# Fitting a minibinder to an anti-sigma factor antagonist

How does a protein cover a greasy patch without stranding the charges around it? That is the problem at this site on an anti-sigma factor antagonist from the PVC group of bacteria, where small and hydrophobic side chains lie among arginines and lysines, mostly on helices.

Target sequence: MELNCTRKDNVGIVALHGALTAATVDAFREQLRSWQEAESDVLNYVVDMGDVDFMDSAGLGALIATLKRITERGGDLKIAGLQKKPRMVFEITRAYKVFEIYDSVDEAVRSYSD

Starting binder, a 91-residue helical design: SDEEEEDEEEDEELFAELKRMMKSGIKKIKKAFKRYKEEGDEDTEEAFESTVIRAFEQVMEMVENNDLTEEEKELVSEFFDELFEIIFEFQ

Backbone model:
């Protein structure tokens, strides 16, 4: 799992590369935490899953925990680019009720601006 | 209809185990989140995430290891609905 984090229009864009699973959630958390500490004024996030072709329930759990931590600080986390297999996990768990999901990063970033 | 007596008893045992797992998971998540809110350090953050992950993994493992009926799949979905409500709507 590799994260590429960037800042666009005061939104943190977290691009994931590889699978988001029990084997990779620690790397996800550590890399995101490090970036968040360096960019501590960023409240709103987009997780770009366009290059994630597989996710398990541990990956979803990590996303949920991340969303909770961010919303406690007054921010939000939106999802972009879900592929078929990760989307099925969101559907089975009904996680689409707590995440806003967009087809593209640009749409998700724009949603923060109304 | 179907062979409901056997299925009903198996469903009741699965439901009881699922409910026990839900109660335990929810309690652990609330406790871990409370500690994270109070301390906010890397260790409590990791503990909170791990507790959420374990709760999700335990439920999905039952889904994968059992031949669930459509009704049982609906109960799993309702568990996640309730879990999300607790995590995000009730502090």
């Amino acid at each position: 799992m590799e994260l590429n984090c960037t800042r666009k229009d005061n939104v943190g864009i977290v691009a994931l590369h590889g699978a988001l699973t029990a084997a990779t959630v620690d790397a996800f958390r550590e890399q995101l935490r490090s970036w968040q500490e360096a960019e501590s004024d960023v409240l709103n996030y987009v997780v770009d899953m366009g290059d994630v072709d597989f996710m398990d329930s541990a990956g979803l759990g990590a996303l949920i925990a991340t969303l909770k931590r961010i919303t406690e600080r007054g921010g939000d986390l939106k999802i972009a680019g879900l592929q078929k297999k990760p989307r099925m996990v969101f559907e089975i768990t009904r996680a689409y009720k707590v995440f806003e999901i967009y087809d593209s990063v640009d749409e998700a970033v724009r949603s923060y601006s109304d | 209809s179907d062979e409901e007596e056997e299925d009903e008893e198996e469903d009741e045992e699965l439901f009881a185990e699922l409910k026990r797992m839900m109660k335990s998971g929810i309690k652990k998540i609330k406790k871990a989140f409370k500690r994270y809110k109070e301390e906010g350090d890397e260790d409590t953050e990791e503990a909170f995430e791990s507790t959420v992950i374990r709760a999700f993994e335990q439920v999905m493992e039952m889904v994968e290891n059992n031949d669930l009926t459509e009704e049982e799949k609906e109960l799993v979905s309702e568990f996640f609905d309730e879990l999300f409500e607790i995590i995000f709507e009730f502090q």

All structures and binding outcomes here come from evaluating computer models, not from measurement. Every substitution is in the binder, and each mutant is compared with the template, the leading design at that point.

## 1. Asp41→Pro and Glu57→Leu

Q: Loop residue Asp41 grazes target Arg33, and Glu57 in helix 2 rests against target Ala58. What happens when both lose their charge?

A: The modelled interaction gets weaker. The mutant cannot be placed reliably on the target, so its contacts offer no explanation.

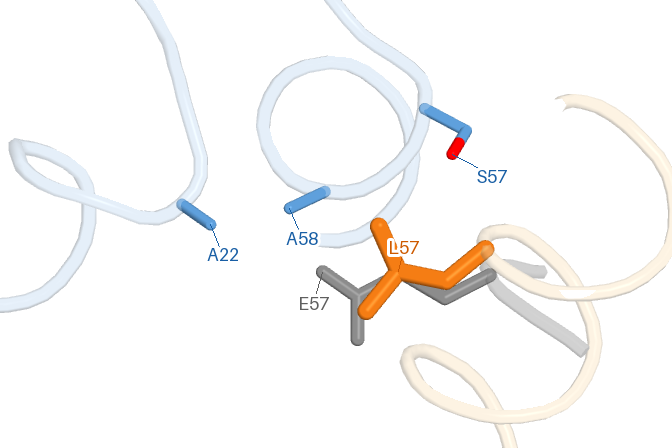
Glu57→Leu near target Ala22, Ser57 and Ala58, with the old side chain gray, the new one orange and the target's residues blue. Each close-up shows one of several predicted models, with close polar atoms joined by dashes; only those that persist from model to model count as bonds in the text.

## 2. Glu45→Lys

Q: Glu45 in helix 2 forms salt bridges with target Arg33 and Arg69. What does reversing its charge do?

A: It is predicted to be very harmful, and no dependable binding geometry emerges. Lysine probably brings repulsion where there was attraction.

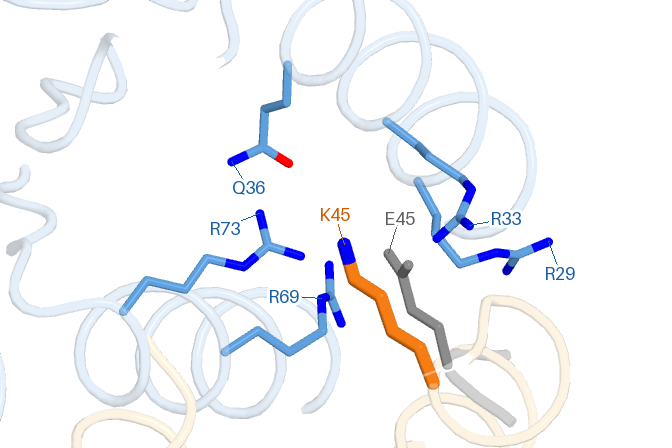
Glu45→Lys with target Arg29, Arg33, Arg69 and Arg73.

## 3. Phe88→Leu

Q: Phe88 in helix 3 nestles among target Ile64, Leu67, Lys68 and Val98. How does a smaller hydrophobic residue fare?

A: The mutant ranks far lower, and its placement is uncertain. Leucine may be unable to fill the space as the broad ring does.

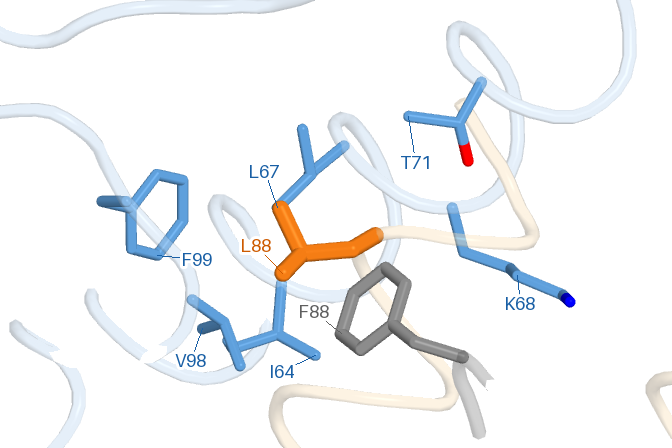
Phe88→Leu with target Ile64, Leu67, Lys68 and Val98.

## 4. Asp81→Gln and Ile87→Gln

Q: In helix 3, Asp81 pairs with target Arg94 and Lys97, while Ile87 touches target Ile64 and Lys68. What if both become neutral and polar?

A: The pair is predicted to be severely damaging, leaving no trustworthy complex. Lost charge, lost hydrophobic contact or both could be responsible.

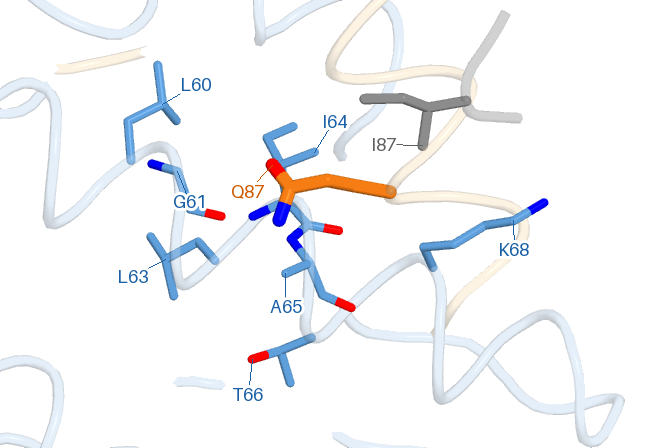
Ile87→Gln with target Ile64, Ala65 and Lys68.

## 5. Ile53→Thr

Q: Ile53 in helix 2 covers target Val25, Ala58, Gly61 and Ala62. What comes of keeping its branched shape but adding a hydroxyl?

A: The modelled interaction weakens, and the docking becomes unclear. This nonpolar surface likely offers a hydroxyl little in exchange for the water it must shed.

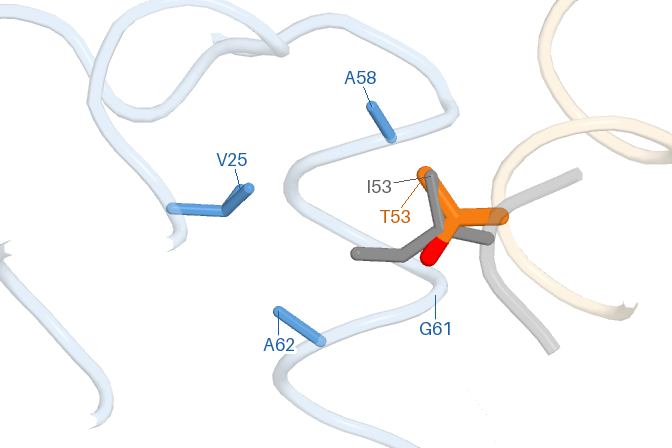
Ile53→Thr with target Val25, Ala58, Gly61 and Ala62.

## 6. Glu46→Lys and Ser77→Glu

Q: Glu46 in helix 2 pairs with target Arg29 but lies near target Asp26. Ser77 in helix 3 touches target Arg94 and hydrogen-bonds to the backbone of target Ile92. How do the new charges fit?

A: Together they are predicted to be deleterious, and the binder finds no convincing position. Lysine may repel the arginine, or glutamate may crowd the backbone.

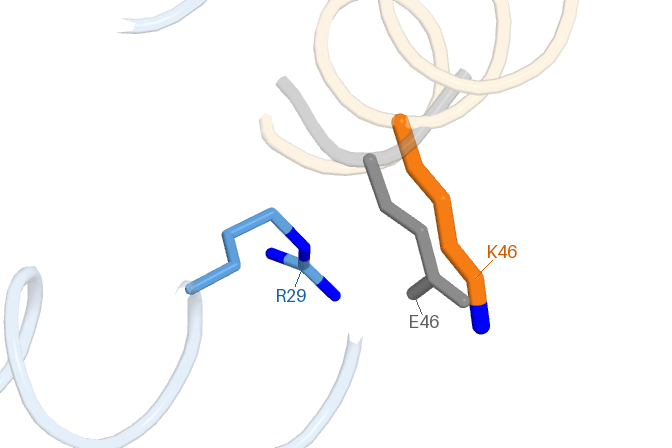
Glu46→Lys beside target Arg29.

## 7. Ile87→Leu and Phe88→Tyr

Q: Both residues lie against target Ile64 and Lys68, and Phe88 also reaches target Leu67 and Val98. What do close chemical relatives do here?

A: The mutant ranks much lower, with no reliable fit. This end of helix 3 may be sensitive to exact shape, though neither substitution is isolated.

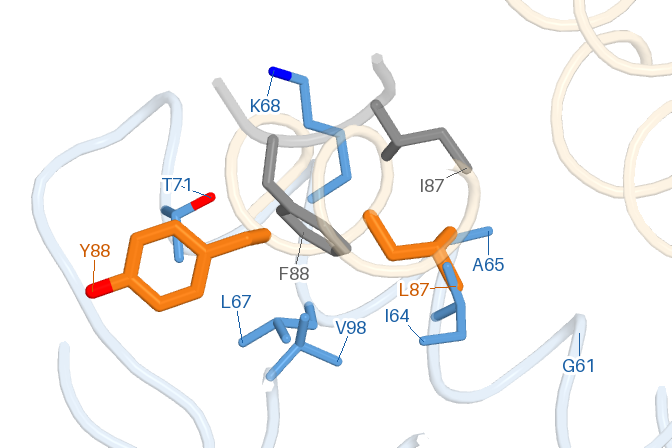
Ile87→Leu and Phe88→Tyr with target Ile64, Leu67, Lys68 and Val98.

## 8. Glu42→Asp and Phe56→Tyr

Q: In helix 2, Glu42 leans on target Arg33, and Phe56 on target Ser57, Leu60, Gly61 and Ile64. What follows from a shorter acid and a longer aromatic?

A: The modelled interaction gets much weaker, and the arrangement is unresolved. Tyrosine's hydroxyl may lack room, but the aspartate could also contribute.

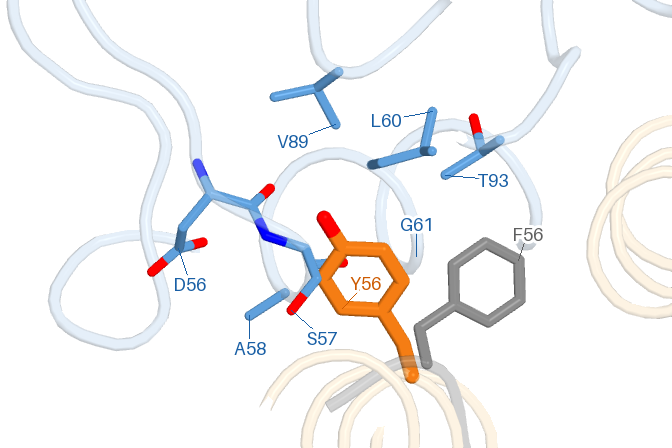
Phe56→Tyr with target Ser57, Leu60, Gly61 and Thr93.

## 9. Phe33→Leu

Q: Phe33 in helix 1 lies against target Lys68 and Glu72. How does leucine do beside these charged neighbours?

A: It is predicted to be highly damaging, and the binder's position is in doubt. A flat ring may cover their methylene groups better, or help brace the binder's own helices.

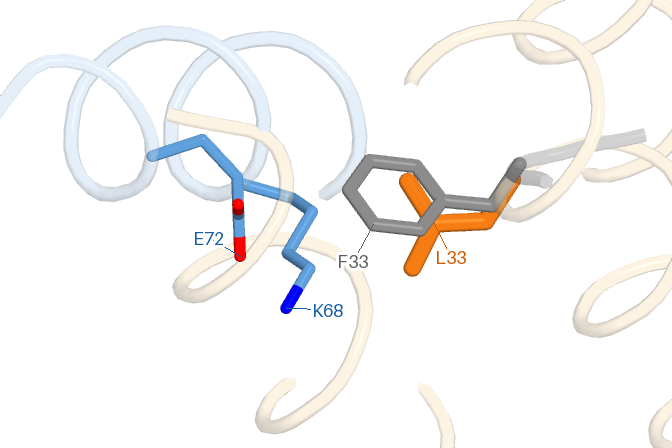
Phe33→Leu with target Lys68 and Glu72.

## 10. Phe56→Ser and Phe88→Leu

Q: These phenylalanines flank target Ile64, one toward target Leu60 and the other toward target Val98. What if both shrink?

A: The mutant falls far down the ranking and lacks a credible docking. Phe88→Leu does this alone, so we learn little about the serine.

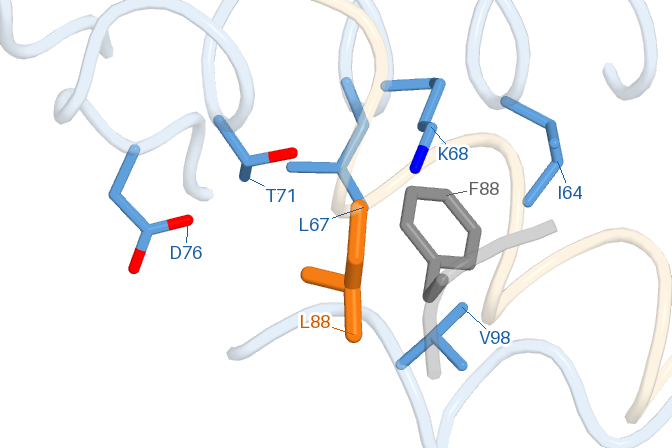
Phe88→Leu with target Ile64, Leu67, Lys68 and Val98.

## 11. Val52→Ile and Ser77→Gly

Q: Val52 in helix 2 meets target Gly61, Ile64 and Ala65, while Ser77 sits by target Ile92 and Arg94. What if one grows and the other loses its side chain?

A: The modelled interaction gets much stronger, and this mutant becomes the template. Ile52 touches target Gly61 and Ala65, and the Gly77 backbone hydrogen-bonds to target Arg94.

Binder Glu49 gains a salt bridge to target Arg33, Ile53 reaches target Arg29, and Met60 reaches target Thr93, although Glu45 loses its bridge to target Arg69. The helices may seat more snugly, but the credit cannot be divided.

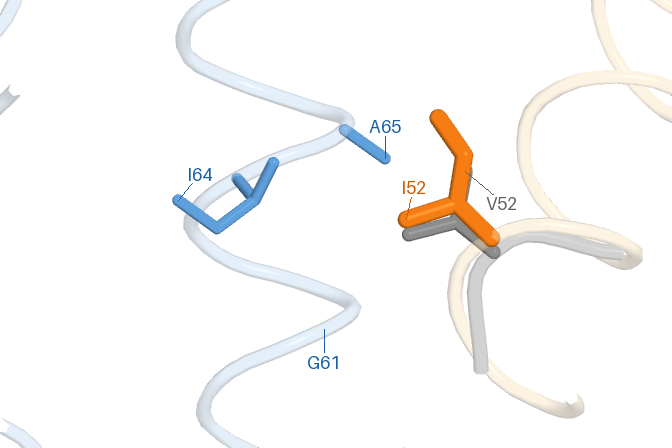
Val52→Ile with target Gly61, Ile64 and Ala65.

## 12. Ile53→Asp

Q: Ile53 now touches target Arg29 as well as Ala58, Gly61 and Ala62. How does an acid fare with that arginine nearby?

A: It is predicted to be strongly deleterious. Asp53 makes no lasting target contact, and binder Glu45 and Glu46 lose salt bridges. As with threonine, polarity seems ill-suited to this patch.

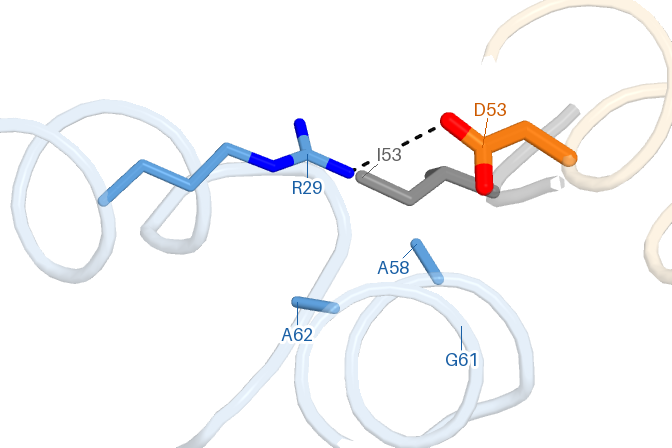
Ile53→Asp with target Arg29, Ala58, Gly61 and Ala62.

## 13. Tyr36→Asn and Ile87→Tyr

Q: Tyr36 in helix 1 hydrogen-bonds to target Glu72, and Ile87 touches target Ile64 and Lys68. What if the first shrinks and the second grows?

A: This is predicted to be very harmful, with no settled binding mode. Asparagine may fall short of the glutamate, or tyrosine may be too bulky.

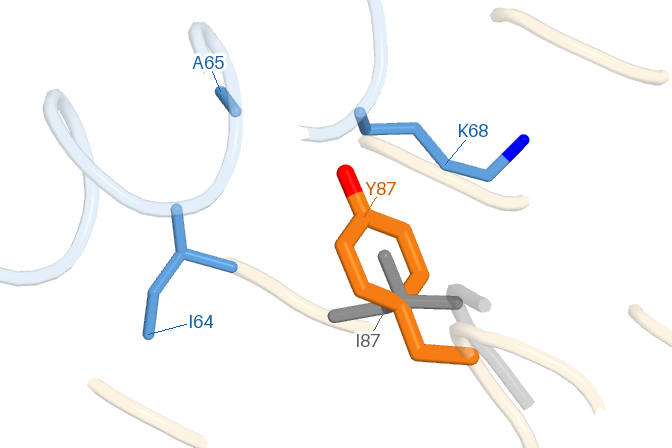
Ile87→Tyr with target Ile64, Ala65 and Lys68.

## 14. Phe84→Tyr

Q: Phe84 in helix 3 contacts target Ile64, Arg94, Ala95 and Val98. What does a hydroxyl do on this ring?

A: It is predicted to be beneficial and joins the template. Tyr84 keeps those contacts and hydrogen-bonds to the backbone of target Thr93. This hydroxyl finds a partner without displacing the ring, which plausibly explains the gain.

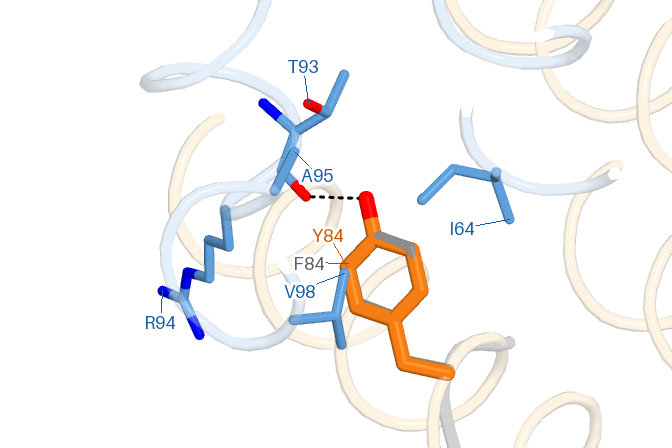
Phe84→Tyr with target Ile64, Thr93, Arg94, Ala95 and Val98.

## 15. Gly25→Ala and Glu78→Asp

Q: Gly25 in helix 1 has no regular target partner, and Glu78 in helix 3 only brushes target Arg94. What comes of adding a methyl and shortening the acid?

A: The mutant ranks higher, and both substitutions are kept. Asp78 forms a salt bridge with target Arg94, while binder Tyr84 loses touch with that arginine. Ala25 stays off the interface but may steady its helix, so either could be responsible.

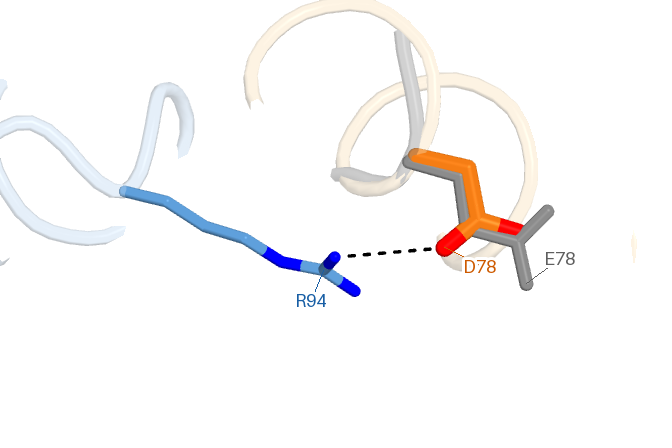
Glu78→Asp beside target Arg94.

## 16. Phe56→His

Q: Phe56 touches target Ser57, Leu60, Gly61, Ile64 and now Thr93. How does a smaller, more polar ring compare?

A: Histidine is predicted to be advantageous and enters the template. It keeps all those contacts except target Thr93, and binder Tyr84 loses its hydrogen bond to that residue. The contacts do not explain the gain, though a compact ring may simply fit better.

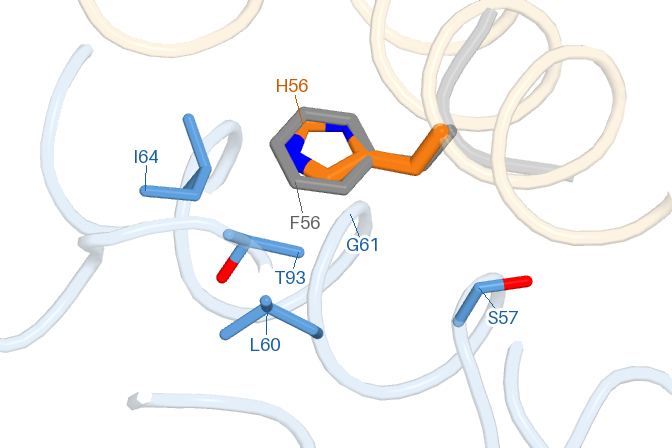
Phe56→His with target Ser57, Leu60, Gly61, Ile64 and Thr93.

## 17. Glu45→Val and Phe80→Tyr

Q: Glu45 pairs with target Arg33 but sits near target Glu72, and Phe80 in helix 3 rests on target Thr93. What do removing the charge and adding a hydroxyl achieve?

A: The modelled interaction becomes far weaker. Val45 makes no persistent contact, Tyr80 stays on target Thr93, and the binder shifts, with Phe33 leaving target Lys68 and Tyr36 leaving target Glu72. Losing the acid is a plausible cause, as in mutant 2, but the tyrosine is not ruled out.

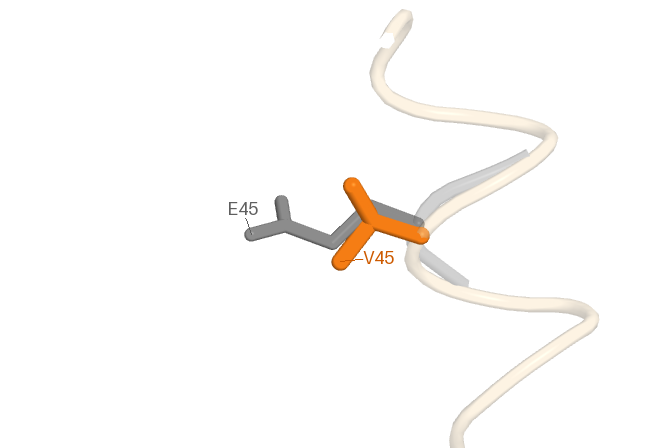
Glu45→Val, with no target residue near enough to draw.

## 18. Glu49→Asp and Phe88→Pro

Q: Glu49 in helix 2 bridges to target Arg29, Arg33 and Arg69, while Phe88 lies between target Ile64, Leu67, Lys68 and Val98. How do a shorter acid and a proline fare?

A: The mutant ranks lower. Asp49 trades target Arg33 for Lys68, and Pro88 loses the ring's contacts. New salt bridges form elsewhere, but apparently cannot make up for the lost packing.

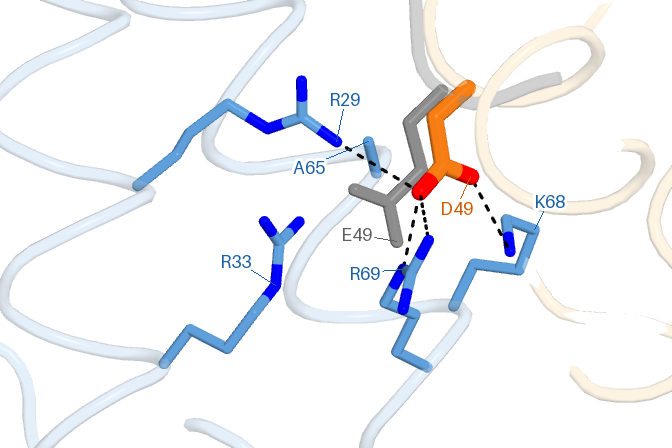
Glu49→Asp with target Arg29, Arg33, Ala65, Lys68 and Arg69.

## 19. Ser50→Glu and Glu57→Met

Q: In helix 2, Ser50 skims target Arg29 and Glu57 touches target Ala58. What if one gains a charge and the other loses one?

A: The pair is predicted to be neutral, so the template stays. Glu50 remains marginal to the arginine and Met57 still touches the alanine, suggesting some freedom at both positions.

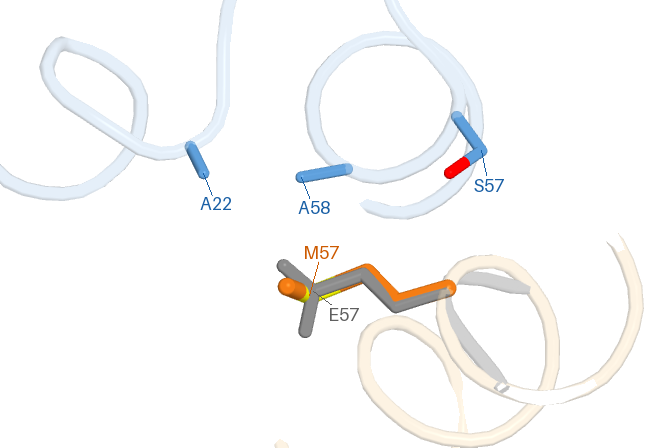
Glu57→Met with target Ala22, Ser57 and Ala58.

## What this target wants

The best design is mutant 16, which ranks far above the start and has a confidently modelled interface. It carries Gly25→Ala, Val52→Ile, Phe56→His, Ser77→Gly, Glu78→Asp and Phe84→Tyr.

Final sequence: SDEEEEDEEEDEELFAELKRMMKSAIKKIKKAFKRYKEEGDEDTEEAFESTIIRAHEQVMEMVENNDLTEEEKELVGDFFDELYEIIFEFQ

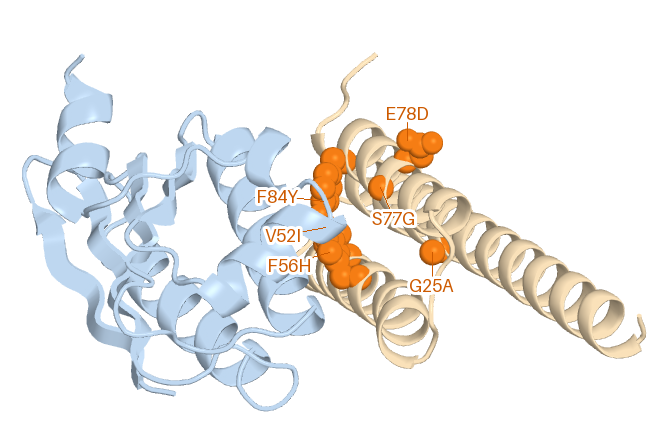
The final complex, with the target pale blue, the binder pale orange and side chains that differ from the start as orange spheres.

The predictions favor hydrophobic cover from binder Ile52 and Ile53 over target Gly61, Ala62 and Ala65. They also favor a particular ring at each of several binder positions: Phe33 against target Lys68, His56 by target Leu60, Tyr84 by target Ala95, and Phe88 between target Leu67 and Val98.

Around this core, they favor acids facing the basic rim. Binder Glu45, Glu46 and Glu49 meet target Arg29, Arg33 and Arg69, while binder Glu74, Asp78 and Asp81 surround target Arg94. Gly77 lies there too, though its benefit, like that of Ile52 and Asp78, is seen only in combination.

The clearest things to avoid, by these predictions, are polar residues at binder position 53, a positive charge at 45, and leucine in place of the rings at 33 and 88. Replacing Ile87 also looks risky, but it is only ever changed alongside another residue.